Recognition of Pseudomonas acyl carrier protein by a minibinder

The binder covers a largely helical face of Pseudomonas acyl carrier protein. Valine, tyrosine and leucine side chains lie along it between acidic residues, with a proline and a tryptophan to one side.

Target sequence: MLTQTCPTFSAGELSRWLATRIADYVNLPLDAIEPDVPLSEYGLDSVYALTLVGEVGTHLGMAVDPTVIWDFPTLRTLAQALASNAGSC

Starting binder, 91 residues: PSFEEFAEEKVEKIAEYAKSEKGKEILELFEKFIEKVEKKLEEEPGKGEKFYNNLAPGLDLLFEMILDAIKEGDEEAEEKAIRLLRKMLAN

Folding the sequences together gives this model.
Amino acid sequence: MLTQTCPTFSAGELSRWLATRIADYVNLPLDAIEPDVPLSEYGLDSVYALTLVGEVGTHLGMAVDPTVIWDFPTLRTLAQALASNAGSC
Amino acid sequence: PSFEEFAEEKVEKIAEYAKSEKGKEILELFEKFIEKVEKKLEEEPGKGEKFYNNLAPGLDLLFEMILDAIKEGDEEAEEKAIRLLRKMLAN
């Protein structure tokens, strides 16, 4: 069976979208969200993190492993992991 | 459905299968995380509906991972769930 069409998002597109959501959750300006800082350092607690995972699944239209934000805890690594997942279907 | 109804259904389902010591630990940790969510929802009532609308799919993903691990009795998967829940409770 050939794979179905999947949504495709670049790591850059995901990074920008994720940054807007994270900034909103933690009440920081967008430009305060740096790519290599662990997200927990901004005060993104586990409830907001799980909420973000849910929003990613809904926004991307794909199944998302709930461990992803804990396995890839910076904006850069999270965006790269999600972009790789979307591209590999 | 209210968050309480959603959470009760998930807890009951996990409890149905949580027979090993690791499974029982997972249930305990999940219940503690549910308490954490309840506190968060009370602290931010103005964001409650939007917050819940995005949280519920995330909770479903977490629940499915937990239930799959417990149903299969897969110790590696159970340990992953314990590790994740402990991280989630730590912050």

The binder's second helix lies against target D45 to L50, its third runs past target T51, G54 and E55, and its fourth reaches target S46, T67 and W70. All structures and binding outcomes here are computed, not measured. Each mutant is compared with the template, the best design so far.

1. Our model estimates that L to T at position 55, with N to V at position 91, diminishes binding. In the third helix, L55 packs against target V47, L50 and T51, whereas threonine only hydrogen-bonds to T51. At the binder's C terminus, valine cannot keep the asparagine's hydrogen bond to the target S46 backbone. Either loss could be responsible.

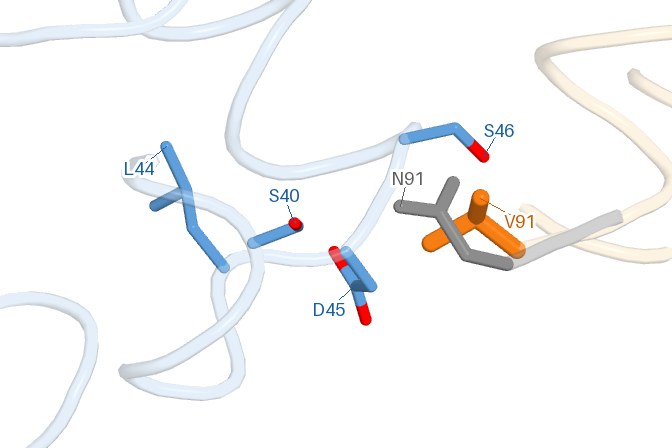
N to V at position 91 near target D45 and S46, with the old side chain gray, the new orange and target residues blue. Each close-up shows one of several predicted models, with close polar atoms joined by dashes; the description keeps to bonds found in a majority of the models.

2. As for K to R at position 36 and K to E at position 40, predicted binding is essentially unaffected. The salt bridge to target D45 passes along the second helix from K40 to R36, perhaps offsetting the repulsion between that aspartate and the binder's new E40. The template stays.

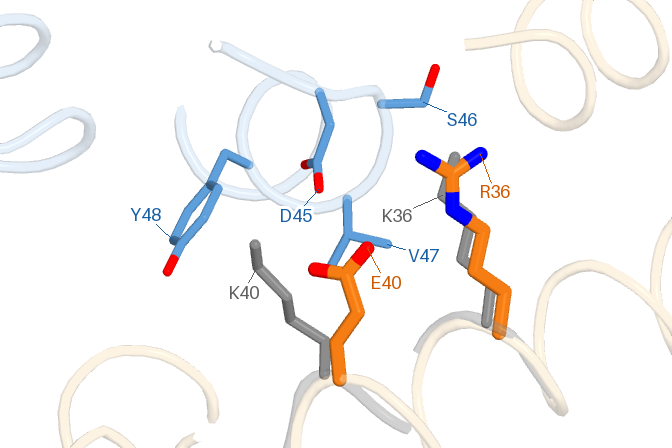
K to R at position 36 and K to E at position 40, beside target D45 to Y48.

3. With L to D at position 59 and L to S at position 84, the modelled association seems to deteriorate. Aspartate largely gives up the leucine's hydrophobic contact with target L50. In the fourth helix, serine still meets target T67 but no longer reaches W70. Lost nonpolar packing is a plausible cause at either site.

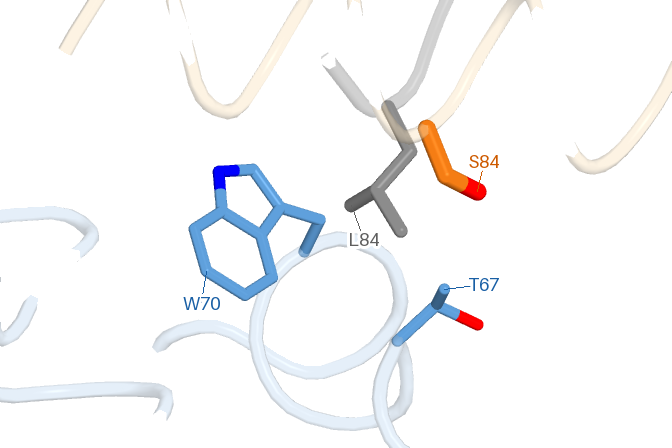
L to S at position 84, with target T67 and W70.

4. What happens to predicted binding with E to L at position 44 and L to I at position 59 is that it goes up. Binder loop residue 44 loses its hydrogen bond to target Y48, I59 only grazes target L50, and binder P57 gains contact with target T58. These contacts do not readily explain the gain. The mutant becomes the template.

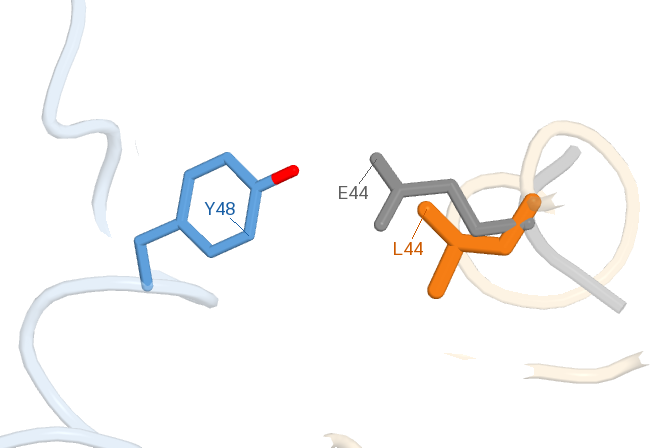
E to L at position 44, beside target Y48.

5. Our model estimates that L back to E at position 44, with P to A at position 57, boosts binding. Binder E44 and K47 now hydrogen-bond to target Y48, and binder K50 forms a salt bridge with target E55. Alanine still sits against target G54 and may suit the third helix better than proline, though neither swap is tested alone. Both are carried forward.

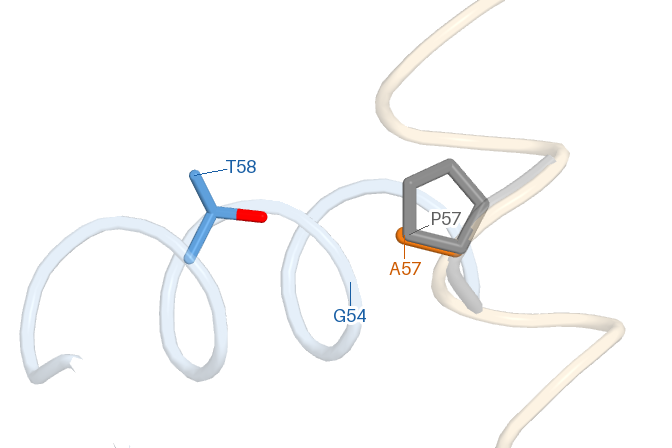
P to A at position 57, with target G54 and T58.

6. For V to A at position 37 and A to K at position 57, predicted binding suffers. The smaller A37 still meets target V47, and K57 adds a hydrogen bond to target T58. Elsewhere, binder K47 loses its hydrogen bond to target Y48 and binder F51 leaves target Y25, which may outweigh the addition.

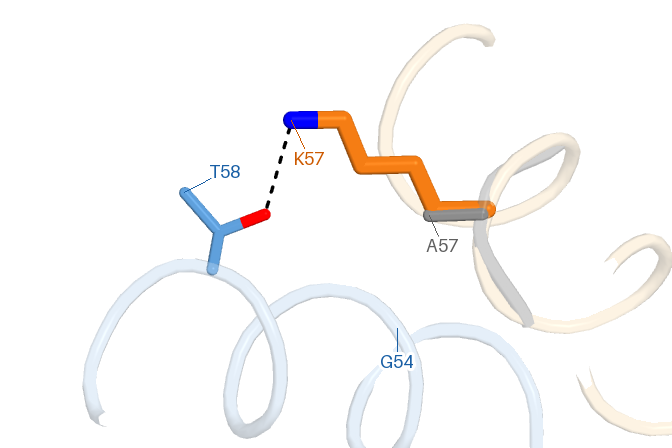
A to K at position 57, with target G54 and T58.

7. With K to Y at position 36 and L to M at position 55, the modelled association seems to hold. Tyrosine trades a hydrogen bond to target S46 for one to D45 and leans on target V47. Methionine, nonpolar and close to leucine in size, preserves the contact with target T51. Neither swap is kept.

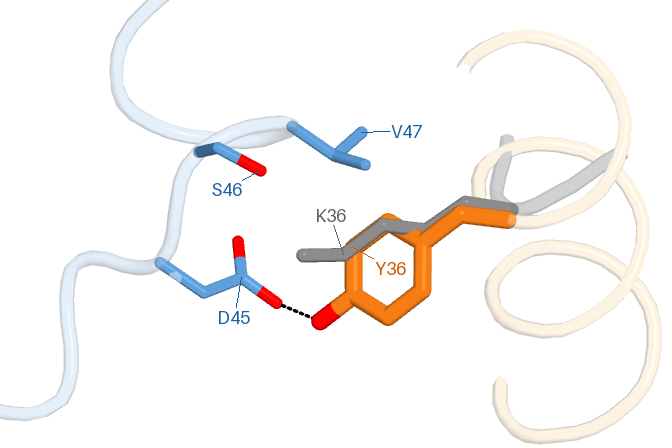
K to Y at position 36, near target D45, S46 and V47.

8. With G to F at position 58 and N to H at position 91, predicted binding goes down sharply. Glycine lightly brushes target L50 and G54, while the new ring presses on target L50 and P66. H91 remains marginal, and binder M88 loses its backbone hydrogen bond to target S46. The ring may be wedging the proteins apart.

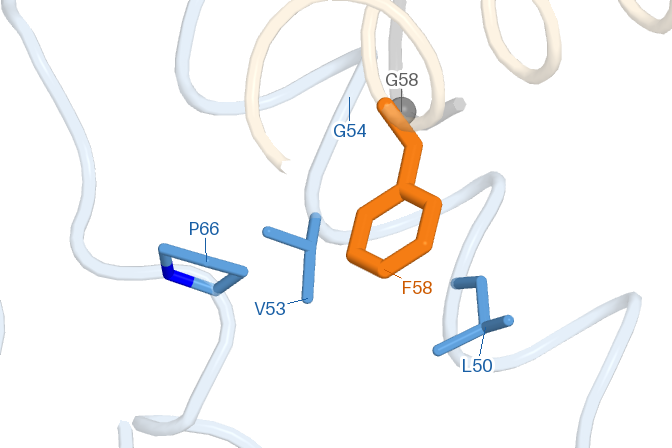
G to F at position 58, among target L50, V53, G54 and P66.

9. Our model estimates that E to Y at position 44, with N to R at position 91, weakens binding. Tyrosine forfeits the glutamate's hydrogen bond to target Y48, and the bridge from binder K50 to target E55 disappears. A new hydrogen bond from R91 to target S40 apparently does not compensate.

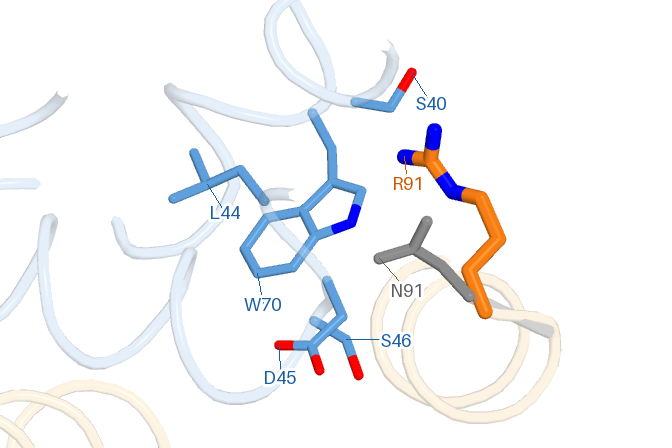
N to R at position 91, near target S40, D45 and S46.

10. On the matter of K to F at position 36 and N to Y at position 54, computed binding is about the same. F36 exchanges a hydrogen bond to target S46 for packing against target V47, and Y54 spreads from target E55 onto G54 and T58. This added packing may balance the loss of binder K50's salt bridge.

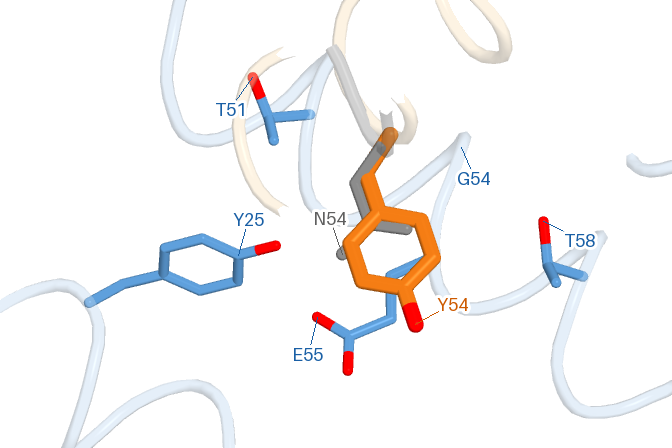
N to Y at position 54, with target G54, E55 and T58.

11. With F to Y at position 51 and L to F at position 84, the predicted association appears steady. The hydroxyl lets Y51 hydrogen-bond to target D24, and F84 adds target I69 to the leucine's contacts with P66, T67 and W70. Binder E44 and K47, however, lose their hydrogen bonds to target Y48, possibly cancelling the gains.

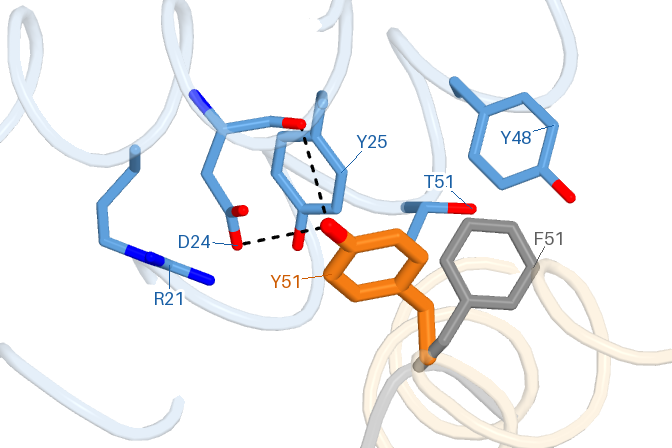
F to Y at position 51, near target D24, Y25 and Y48.

12. What happens to computed binding with V to I at position 37 and L to D at position 62 is that it stays put. Isoleucine meets target V47 more lightly than valine does. Aspartate lies against target L50, which the leucine only skims. The contacts do not explain why a charge is tolerated there.

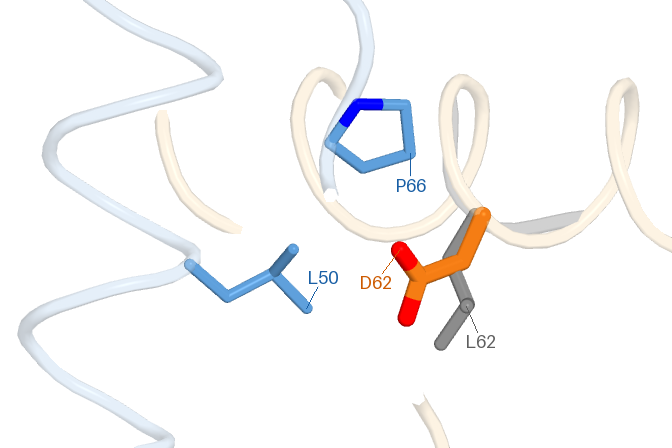
L to D at position 62, with target L50 and P66.

13. Our model estimates that K to R at position 47, with A to S at position 57, leaves binding much the same. Arginine keeps the lysine's hold on target Y48 and adds a hydrogen bond to the target Y25 backbone. Serine rests on target G54 as alanine does, so both swaps are conservative.

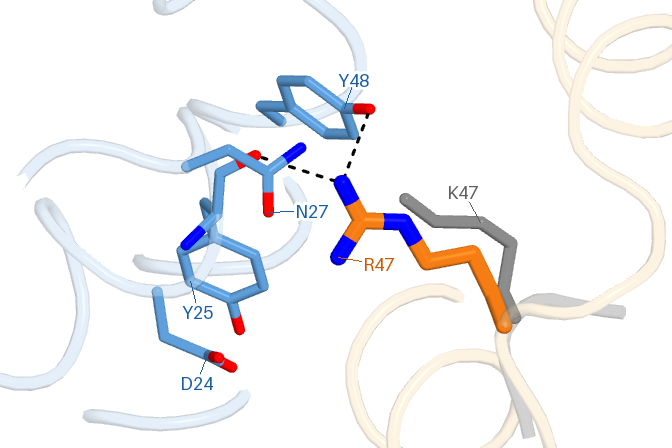
K to R at position 47, near target Y25 and Y48.

14. With L to W at both position 55 and position 84, predicted binding suffers badly. W55 reaches target V47 and Y48 as well as T51, but W84 loses target P66 and W70, keeping only T67. Binder K47's hydrogen bond to target Y48 also goes. One or both indoles are probably too bulky for the original fit.

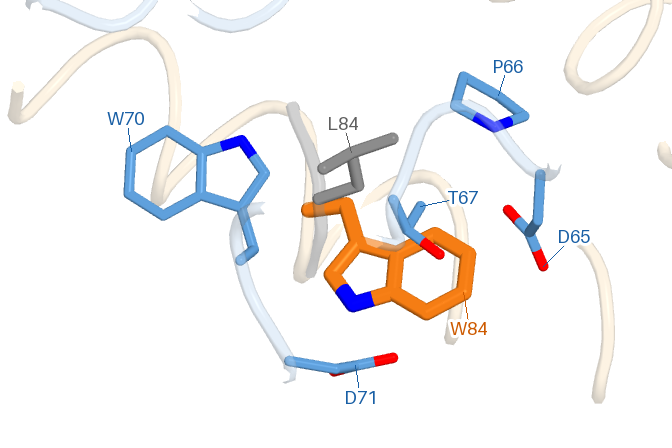
L to W at position 84, with target P66, T67 and W70.

15. With K to S at position 50 and L to R at position 61, the modelled association seems to hold. Serine removes both a salt bridge to target E55 and a repulsion from target R21, effects that may cancel. Arginine's long side chain maintains the leucine's contact with target V53 and extends to A63.

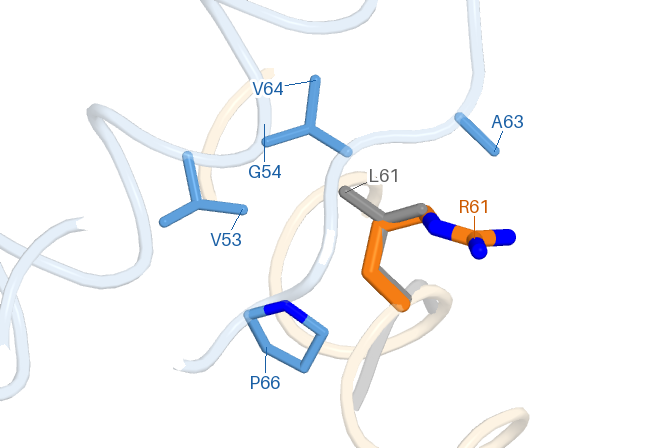
L to R at position 61, near target V53 and A63.

16. Given G to F at position 58 and K to H at position 87, predicted binding falls steeply. In the template, G58 sits near target L50 and G54, and K87 lies against target W70. The mutant cannot be placed reliably, so its contacts are unknown. Phenylalanine is the likelier culprit, since mutant 8 shares it.

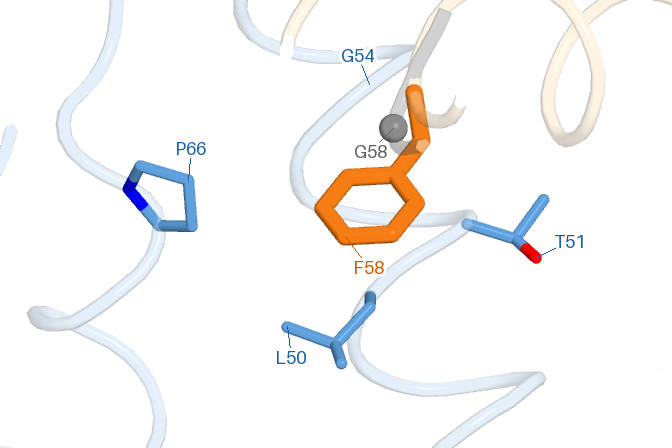
G to F at position 58, with target L50, T51, G54 and P66.

17. Our model estimates that K to Y at position 47, with A to E at position 57, makes little difference to binding. Tyrosine lies against target V47 and Y48 and hydrogen-bonds to target T51 instead of Y48. Glutamate retains the contact with target G54, while binder K50 switches its salt bridge from target E55 to D24. The exchanges appear even.

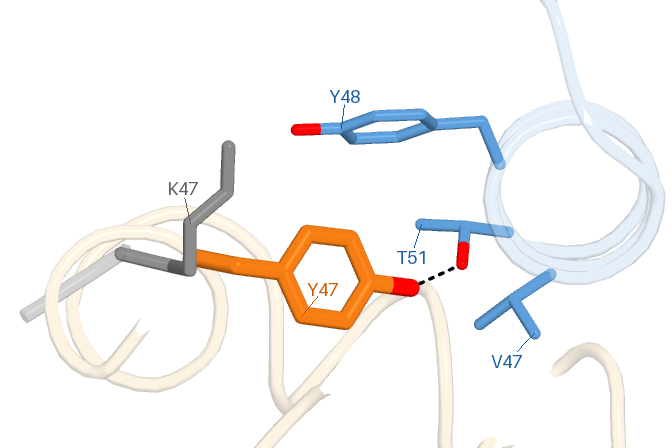
K to Y at position 47, beside target V47, Y48 and T51.

18. As for K to T at position 36 and E to V at position 44, predicted binding is largely unaffected. The shorter side chains give up hydrogen bonds to target S46 and Y48, respectively, which suggests that neither bond is essential. The template stays.

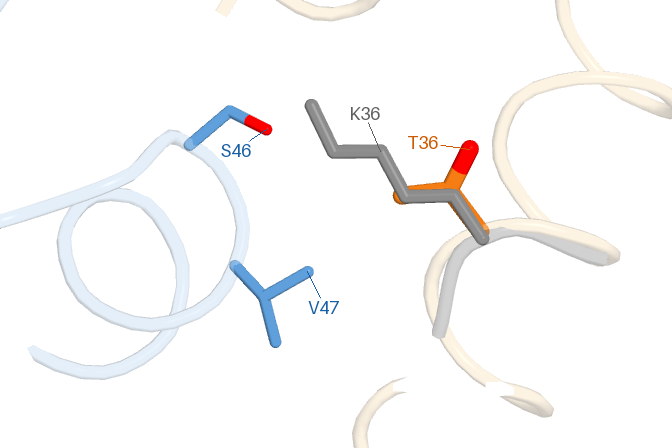
K to T at position 36, with target S46 and V47.

The best design overall is mutant 5, predicted to bind far better than the start. It carries L to I at position 59 and P to A at position 57, with position 44 restored to glutamate.

Final sequence: PSFEEFAEEKVEKIAEYAKSEKGKEILELFEKFIEKVEKKLEEEPGKGEKFYNNLAAGIDLLFEMILDAIKEGDEEAEEKAIRLLRKMLAN

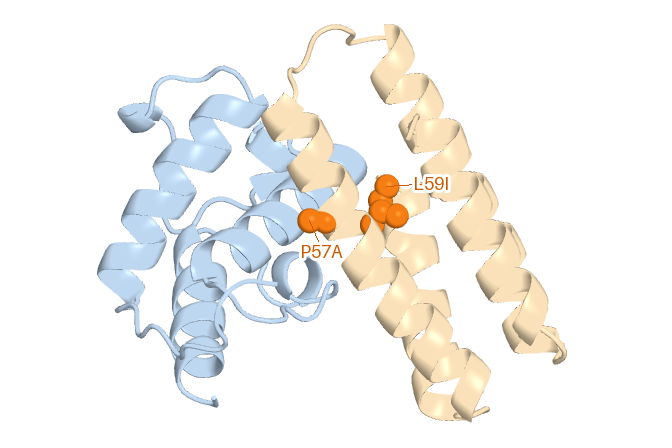
The final complex, with the target pale blue, the binder pale orange and the changed side chains, A57 and I59, as orange spheres.

The predictions favor a close-fitting nonpolar center. Binder F33 and V37 cover target V47, F51 and L55 meet target T51, and L84 and M88 span target L50, P66 and W70, with M88's backbone hydrogen-bonded to target S46. Around this center, binder K40, K50 and K80 pair with target D45, E55 and D65, and binder E44 and K47 hydrogen-bond to target Y48. That rim appears forgiving, as binder positions 36, 47, 50 and 54 accept quite different side chains.

Because the swaps come in pairs, preferences at single positions are inferences. In the binder, the predictions favor glycine at 58, isoleucine at 59, and alanine at 57, where serine and glutamate are also tolerated. They favor valine or isoleucine at 37, leucine or methionine at 55, and leucine or phenylalanine at 84. Asparagine is the safest choice at 91, since every mutant replacing it fares worse. They argue against small polar side chains at 55 or 84, aspartate at 59 and, most strongly, excess bulk: phenylalanine at 58, or tryptophans at 55 and 84 together.